The target is a DnaD domain protein from Eubacteriales: MYSKVIEFYLKKINSTASFSEVKLIDSYIDEMEEDLIIEAMNITIKNNKANTRYATRYIKAILDNWLNENITTLKQYRSKGGEQNARDEPTKRSFKKGYGTKI

The starting binder is a nanobody: QVQLQESGGGLVQAGGSLRLSCAASGYTFSIIITGWYRQAPGKEREFVAAILGSGSTWYADSVKGRFTISRDNAKNTVYLQMNSLKPEDTAVYYCAALARIRRSYLYWGQGTQVTVSS

The site on the target includes the N-terminal Met1 and Tyr2, a helical face bearing Ile6, Glu7, Leu10 and Lys11, a loop from Ser15 to Ser18, and a second helix presenting Phe19, Val22, Lys23 and Asp26. Numbering is sequential along each chain and follows no antibody scheme. Every structure here, like every gain, loss or tie, is a computed estimate rather than a measurement. Each step mutates the parent sequence, meaning the best nanobody so far, and is compared with it.

Q: Binder Leu98, in CDR3, rests against target Val22 and Lys23. What follows from mutating leucine 98 to proline?

A: The variant ranks lower and is dropped. No reliable pose emerges, so its contacts are unknown. Proline probably sacrifices leucine's reach while constraining the loop backbone.

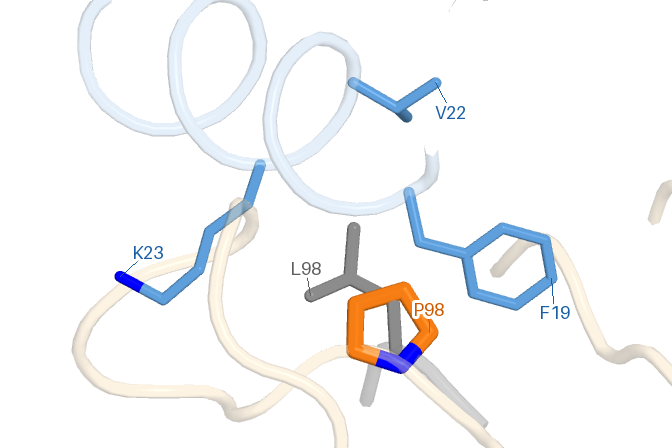
Leucine 98 to proline, overlaid on the parent's pose, with the old side chain gray, the new one orange, and target Phe19, Val22 and Lys23 blue. Dashes in these pictures mark polar contacts in a single prediction; only those that persist from model to model count as bonds in the text.

Q: In CDR2, Trp58 lies against target Leu10. How does tryptophan 58 to phenylalanine fare?

A: The calculation favors it, and it becomes the parent sequence. Phe58 keeps target Leu10 and adds Lys11, suggesting that the smaller ring fits this helical face more comfortably.

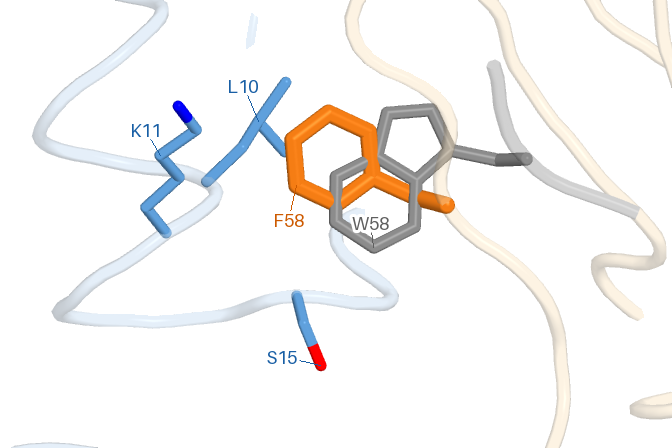
Tryptophan 58 to phenylalanine, with target Leu10, Lys11 and Ser15.

Q: Leu106 of CDR3 contacts target Phe19. What is the effect of leucine 106 to isoleucine?

A: The ranking is about level, so leucine stays. Ile106 reaches target Ser20 and Lys23 as well as Phe19, but touching more residues brings no evident benefit.

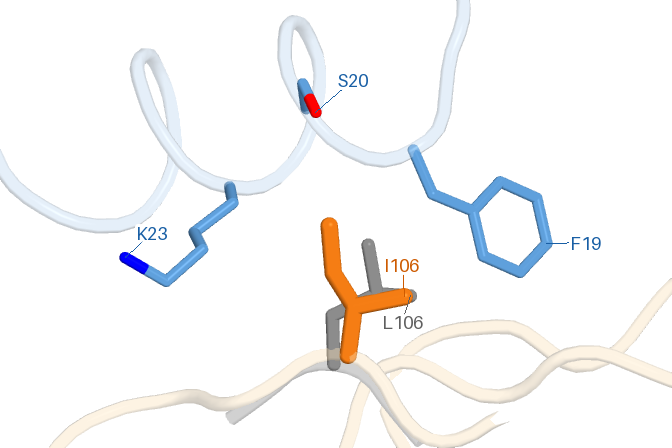
Leucine 106 to isoleucine, with target Phe19, Ser20 and Lys23.

Q: Phe29 of CDR1 has no lasting contact with the target. What does phenylalanine 29 to serine do?

A: It ranks higher and is carried forward. Ser29 only grazes target Met1, but hydrogen bonds appear between the backbones of binder Ile31 and target Met1, and between binder Ser56 and target Lys11. The benefit may be indirect, with CDR1 settling differently once the ring is gone.

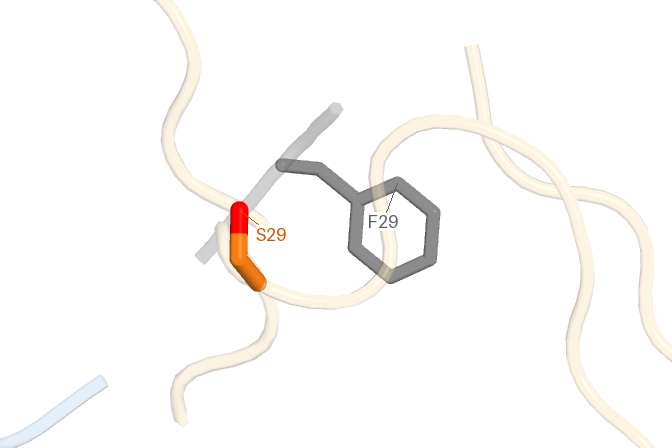
Phenylalanine 29 to serine, with the earlier binder overlaid on the new pose.

Q: Leu52 in CDR2 sits against target Glu7 and Leu10. How does leucine 52 to tyrosine compare?

A: It is strongly disfavored, and leucine stays. Tyr52 adds target Tyr2 and Ile6 and hydrogen-bonds to the Ser3 backbone. However, binder Ile31 loses its bond to target Met1, and binder Ile32 leaves target Ile6. The large ring seems to displace CDR1.

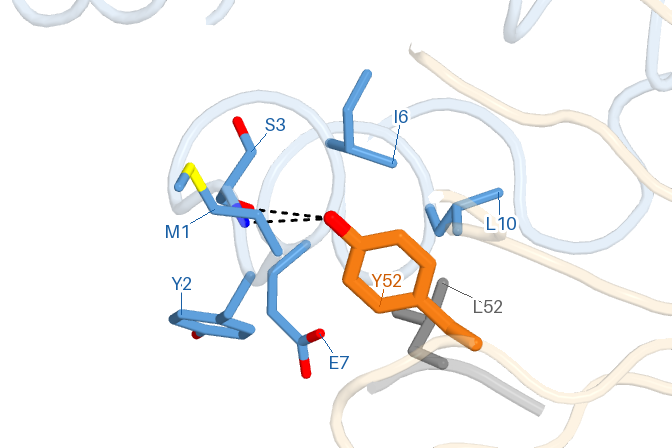
Leucine 52 to tyrosine, with target Tyr2, Ser3, Ile6, Glu7 and Leu10.

Q: Ser30 in CDR1 brushes target Met1. What comes of serine 30 to arginine?

A: The two designs roughly tie, and the parent sequence stands. Arg30 leans more fully on target Met1 but finds no salt bridge, which may be why it adds little.

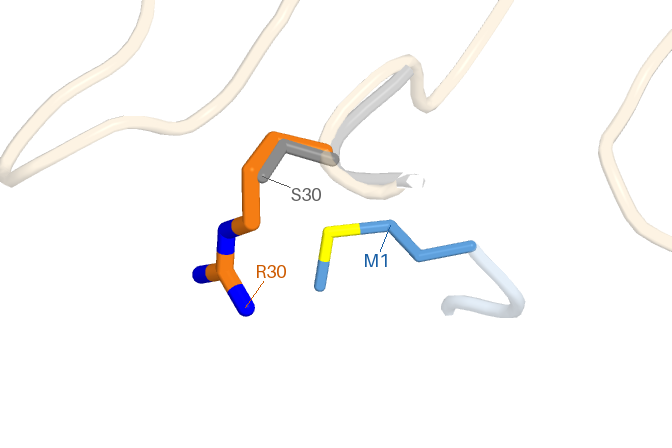
Serine 30 to arginine, with target Met1.

Q: Ile32 of CDR1 nestles against target Met1 and Ile6. Where does isoleucine 32 to asparagine rank?

A: Far lower, so it is discarded. Asn32 merely skims target Met1 and Tyr2. A polar amide is probably a poor substitute for a hydrocarbon beside these nonpolar side chains.

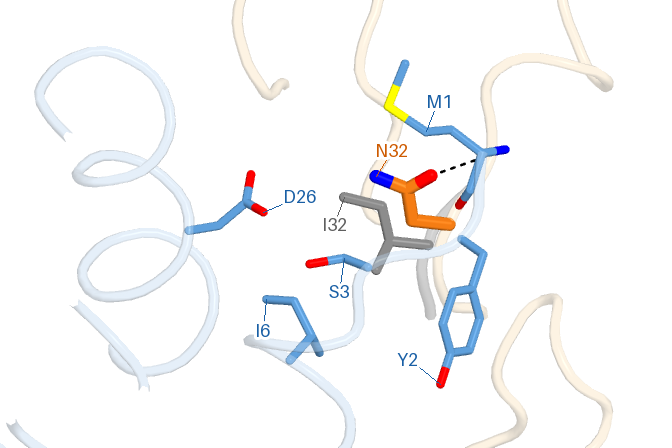
Isoleucine 32 to asparagine, with target Met1, Tyr2, Ser3, Ile6 and Asp26.

Q: Gly53 in CDR2 makes only glancing contact with target Met1. What happens with glycine 53 to serine?

A: This step is favored and supplies the new parent sequence. Ser53 lies against target Met1 and hydrogen-bonds to the backbone of Met1 and Tyr2. Its short hydroxyl side chain appears well placed to hold the target's N-terminus.

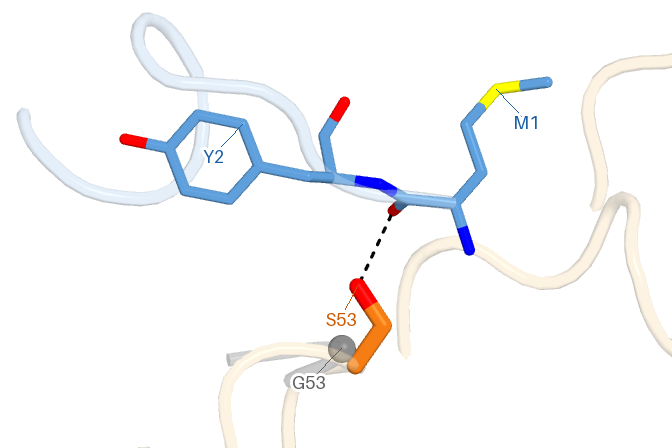
Glycine 53 to serine, with target Met1 and Tyr2.

Q: The methyl group of Ala50, in CDR2, meets target Phe19. How is alanine 50 to phenylalanine judged?

A: The calculation heavily disfavors it, and alanine remains. Phe50 touches target Leu10 and Ala17 besides Phe19, so the contacts alone do not explain the drop. A second ring may crowd the space that target Phe19 occupies.

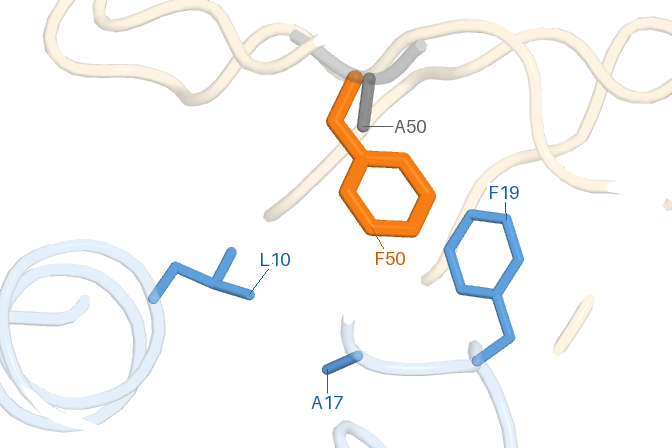
Alanine 50 to phenylalanine, with target Leu10, Ala17 and Phe19.

Q: Phe58 of CDR2 now contacts target Leu10, Lys11 and Ser15. What does phenylalanine 58 to tryptophan do in this background?

A: The reversal ranks much lower, so phenylalanine is kept. Trp58 holds target Leu10 but shifts to Thr16 and a hydrogen bond with the Ala17 backbone. Packing rearranges elsewhere, with some gains, but binder Ile32 loses target Ile6 and binder Ser53 loses its bond to target Met1. Both steps at position 58 suggest that the smaller ring seats the nanobody better.

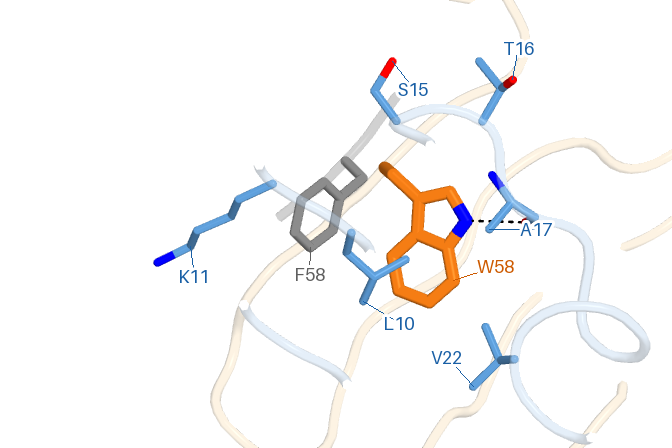
Phenylalanine 58 to tryptophan, with target Leu10, Lys11, Ser15, Thr16 and Ala17.

Q: Ser53 in CDR2 bonds to the backbone of target Met1 and Tyr2. What about serine 53 to arginine?

A: It falls far below the parent sequence and is set aside. Arg53 finds no stable partner, and binder Ile31, Ile32 and Ser56 lose their links to target Met1, Ile6 and Lys11, respectively. Serine probably offers a bond that glycine cannot, in a space too tight for arginine.

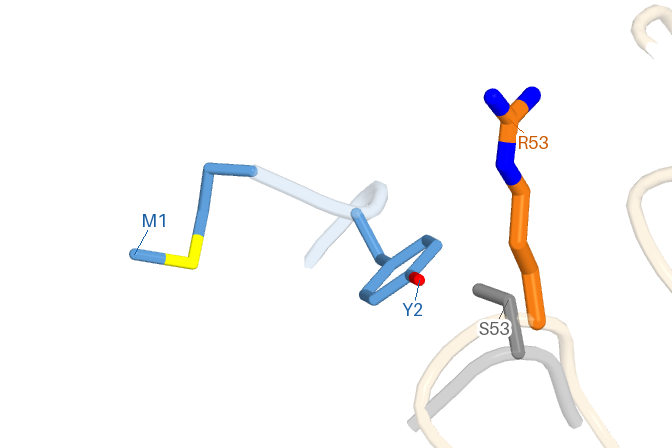
Serine 53 to arginine, with target Met1 and Tyr2.

Q: Ile32 in CDR1 still touches target Met1 and Ile6. How does isoleucine 32 to threonine fare?

A: It is sharply disfavored and not adopted. Thr32 retains only target Met1. Binder Tyr37 and Leu52 gain contacts, but binder Ala50 loses target Phe19 and binder Ser56 its bond to target Lys11. Threonine is branched like isoleucine, so this result and the asparagine one point to a need for nonpolar bulk.

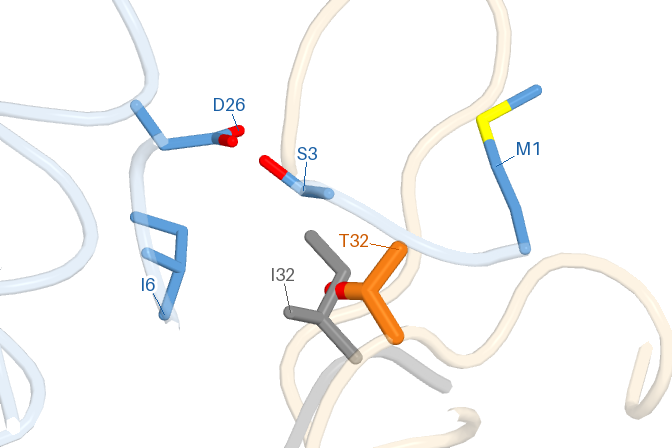
Isoleucine 32 to threonine, with target Met1, Ser3, Ile6 and Asp26.

Q: Arg100 of CDR3 touches target Met1 and forms a salt bridge with Asp26. What follows from arginine 100 to glutamine?

A: The variant ranks far lower, and arginine stays. Gln100 still meets target Met1, but a neutral amide cannot make the salt bridge, which is a likely cause. Binder Ile31, Ile32 and Ala50 also lose contacts, and a new bond from binder Tyr37 to the target's Ala17 backbone evidently fails to compensate.

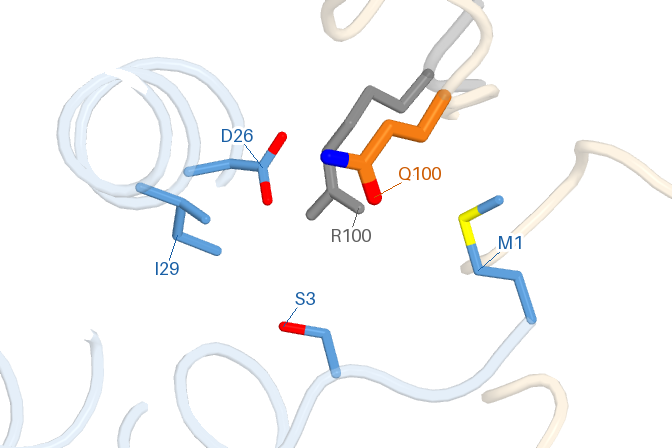
Arginine 100 to glutamine, with target Met1, Ser3, Asp26 and Ile29.

Q: Ile33 in CDR1 presses on target Phe19. What is the effect of isoleucine 33 to methionine?

A: The calculation strongly disfavors it, leaving the parent sequence in place. Met33 reaches target Val22 as well as Phe19, while hydrogen bonds from binder Ile31, Ser53 and Ser56 to target Met1, Tyr2 and Lys11, respectively, disappear. The longer chain may nudge the interface out of alignment.

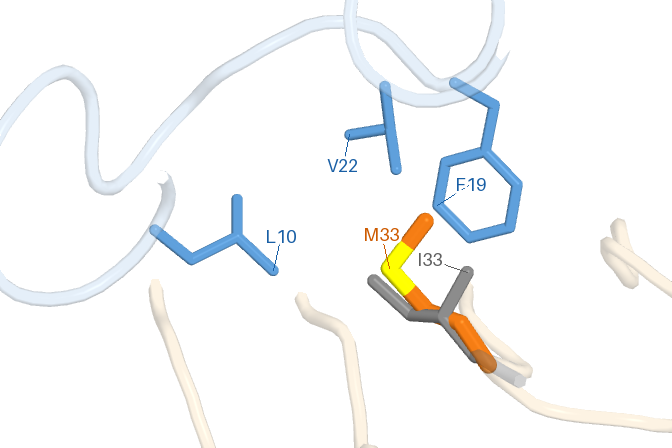
Isoleucine 33 to methionine, with target Leu10, Phe19 and Val22.

Q: Ile31 of CDR1 shares a backbone hydrogen bond with target Met1. How does isoleucine 31 to valine compare?

A: The ranking hardly moves, and isoleucine is retained. Val31 keeps the bond, presumably because it does not involve the side chain. Binder Ser56 loses its bond to target Lys11 at no apparent cost.

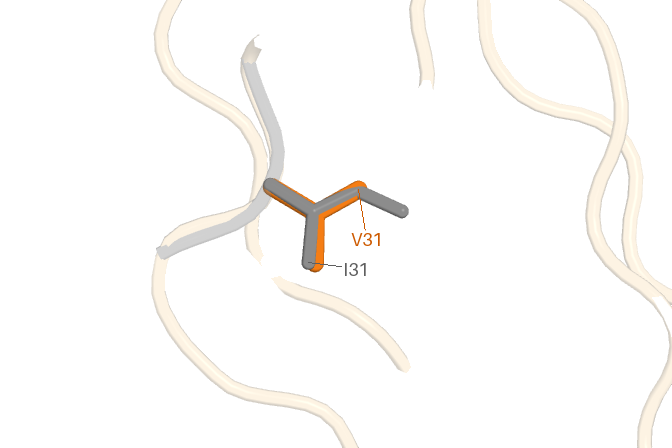
Isoleucine 31 to valine, with no target residue near enough to draw.

Q: Ser54 in CDR2 touches target Tyr2 and hydrogen-bonds to Glu7. Where does serine 54 to aspartate rank?

A: Much lower, so serine remains. Asp54 forms a salt bridge with target Lys11 but puts a negative charge beside Glu7. Binder Ser53 and Ser56 lose their bonds to target Tyr2 and Glu7, respectively. Repulsion and these losses probably outweigh the new ion pair.

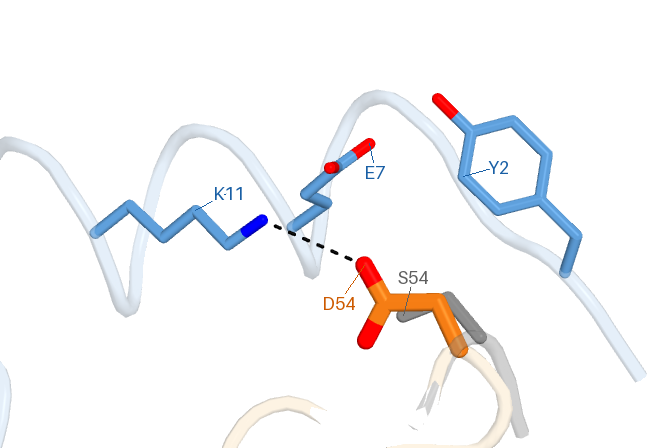
Serine 54 to aspartate, with target Tyr2, Glu7 and Lys11.

The best design combines phenylalanine 29 to serine, glycine 53 to serine and tryptophan 58 to phenylalanine. It ranks far higher than the start, and its interface is predicted with confidence.

Its sequence is: QVQLQESGGGLVQAGGSLRLSCAASGYTSSIIITGWYRQAPGKEREFVAAILSSGSTFYADSVKGRFTISRDNAKNTVYLQMNSLKPEDTAVYYCAALARIRRSYLYWGQGTQVTVSS

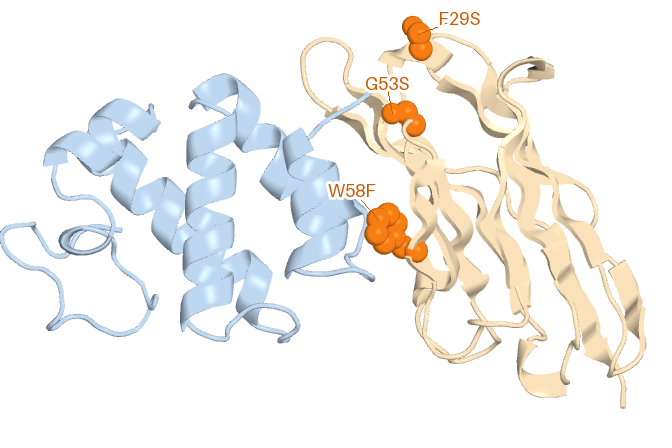
The whole final complex, with the target pale blue, the binder pale orange and the mutated side chains as orange spheres.

The predictions favor a binder that surrounds target Phe19 with closely fitted, largely nonpolar side chains, here Ile33, Tyr37, Ala50, Ala96 and Leu106. Along the helices, they favor binder Ile32 against target Met1 and Ile6, binder Leu52 and Phe58 against target Leu10, and binder Leu98 against target Val22 and Lys23.

For polar contacts, they favor small hydroxyl side chains in CDR2, with Ser53 facing the target's N-terminal backbone and Ser54 and Ser56 facing target Glu7, plus a positive Arg100 in CDR3 opposite target Asp26. Serine is preferred to phenylalanine at binder position 29, while positions 30, 31 and 106 tolerate the mutations tried.

The calculation disfavors bulky or longer replacements at binder positions 33, 50, 52, 53 and 58, polar ones at 32, proline at 98, negative charge at 54 and loss of charge at 100. Extra contacts at one position are a poor guide to predicted affinity, especially when they come at the expense of the hold on the target's N-terminus.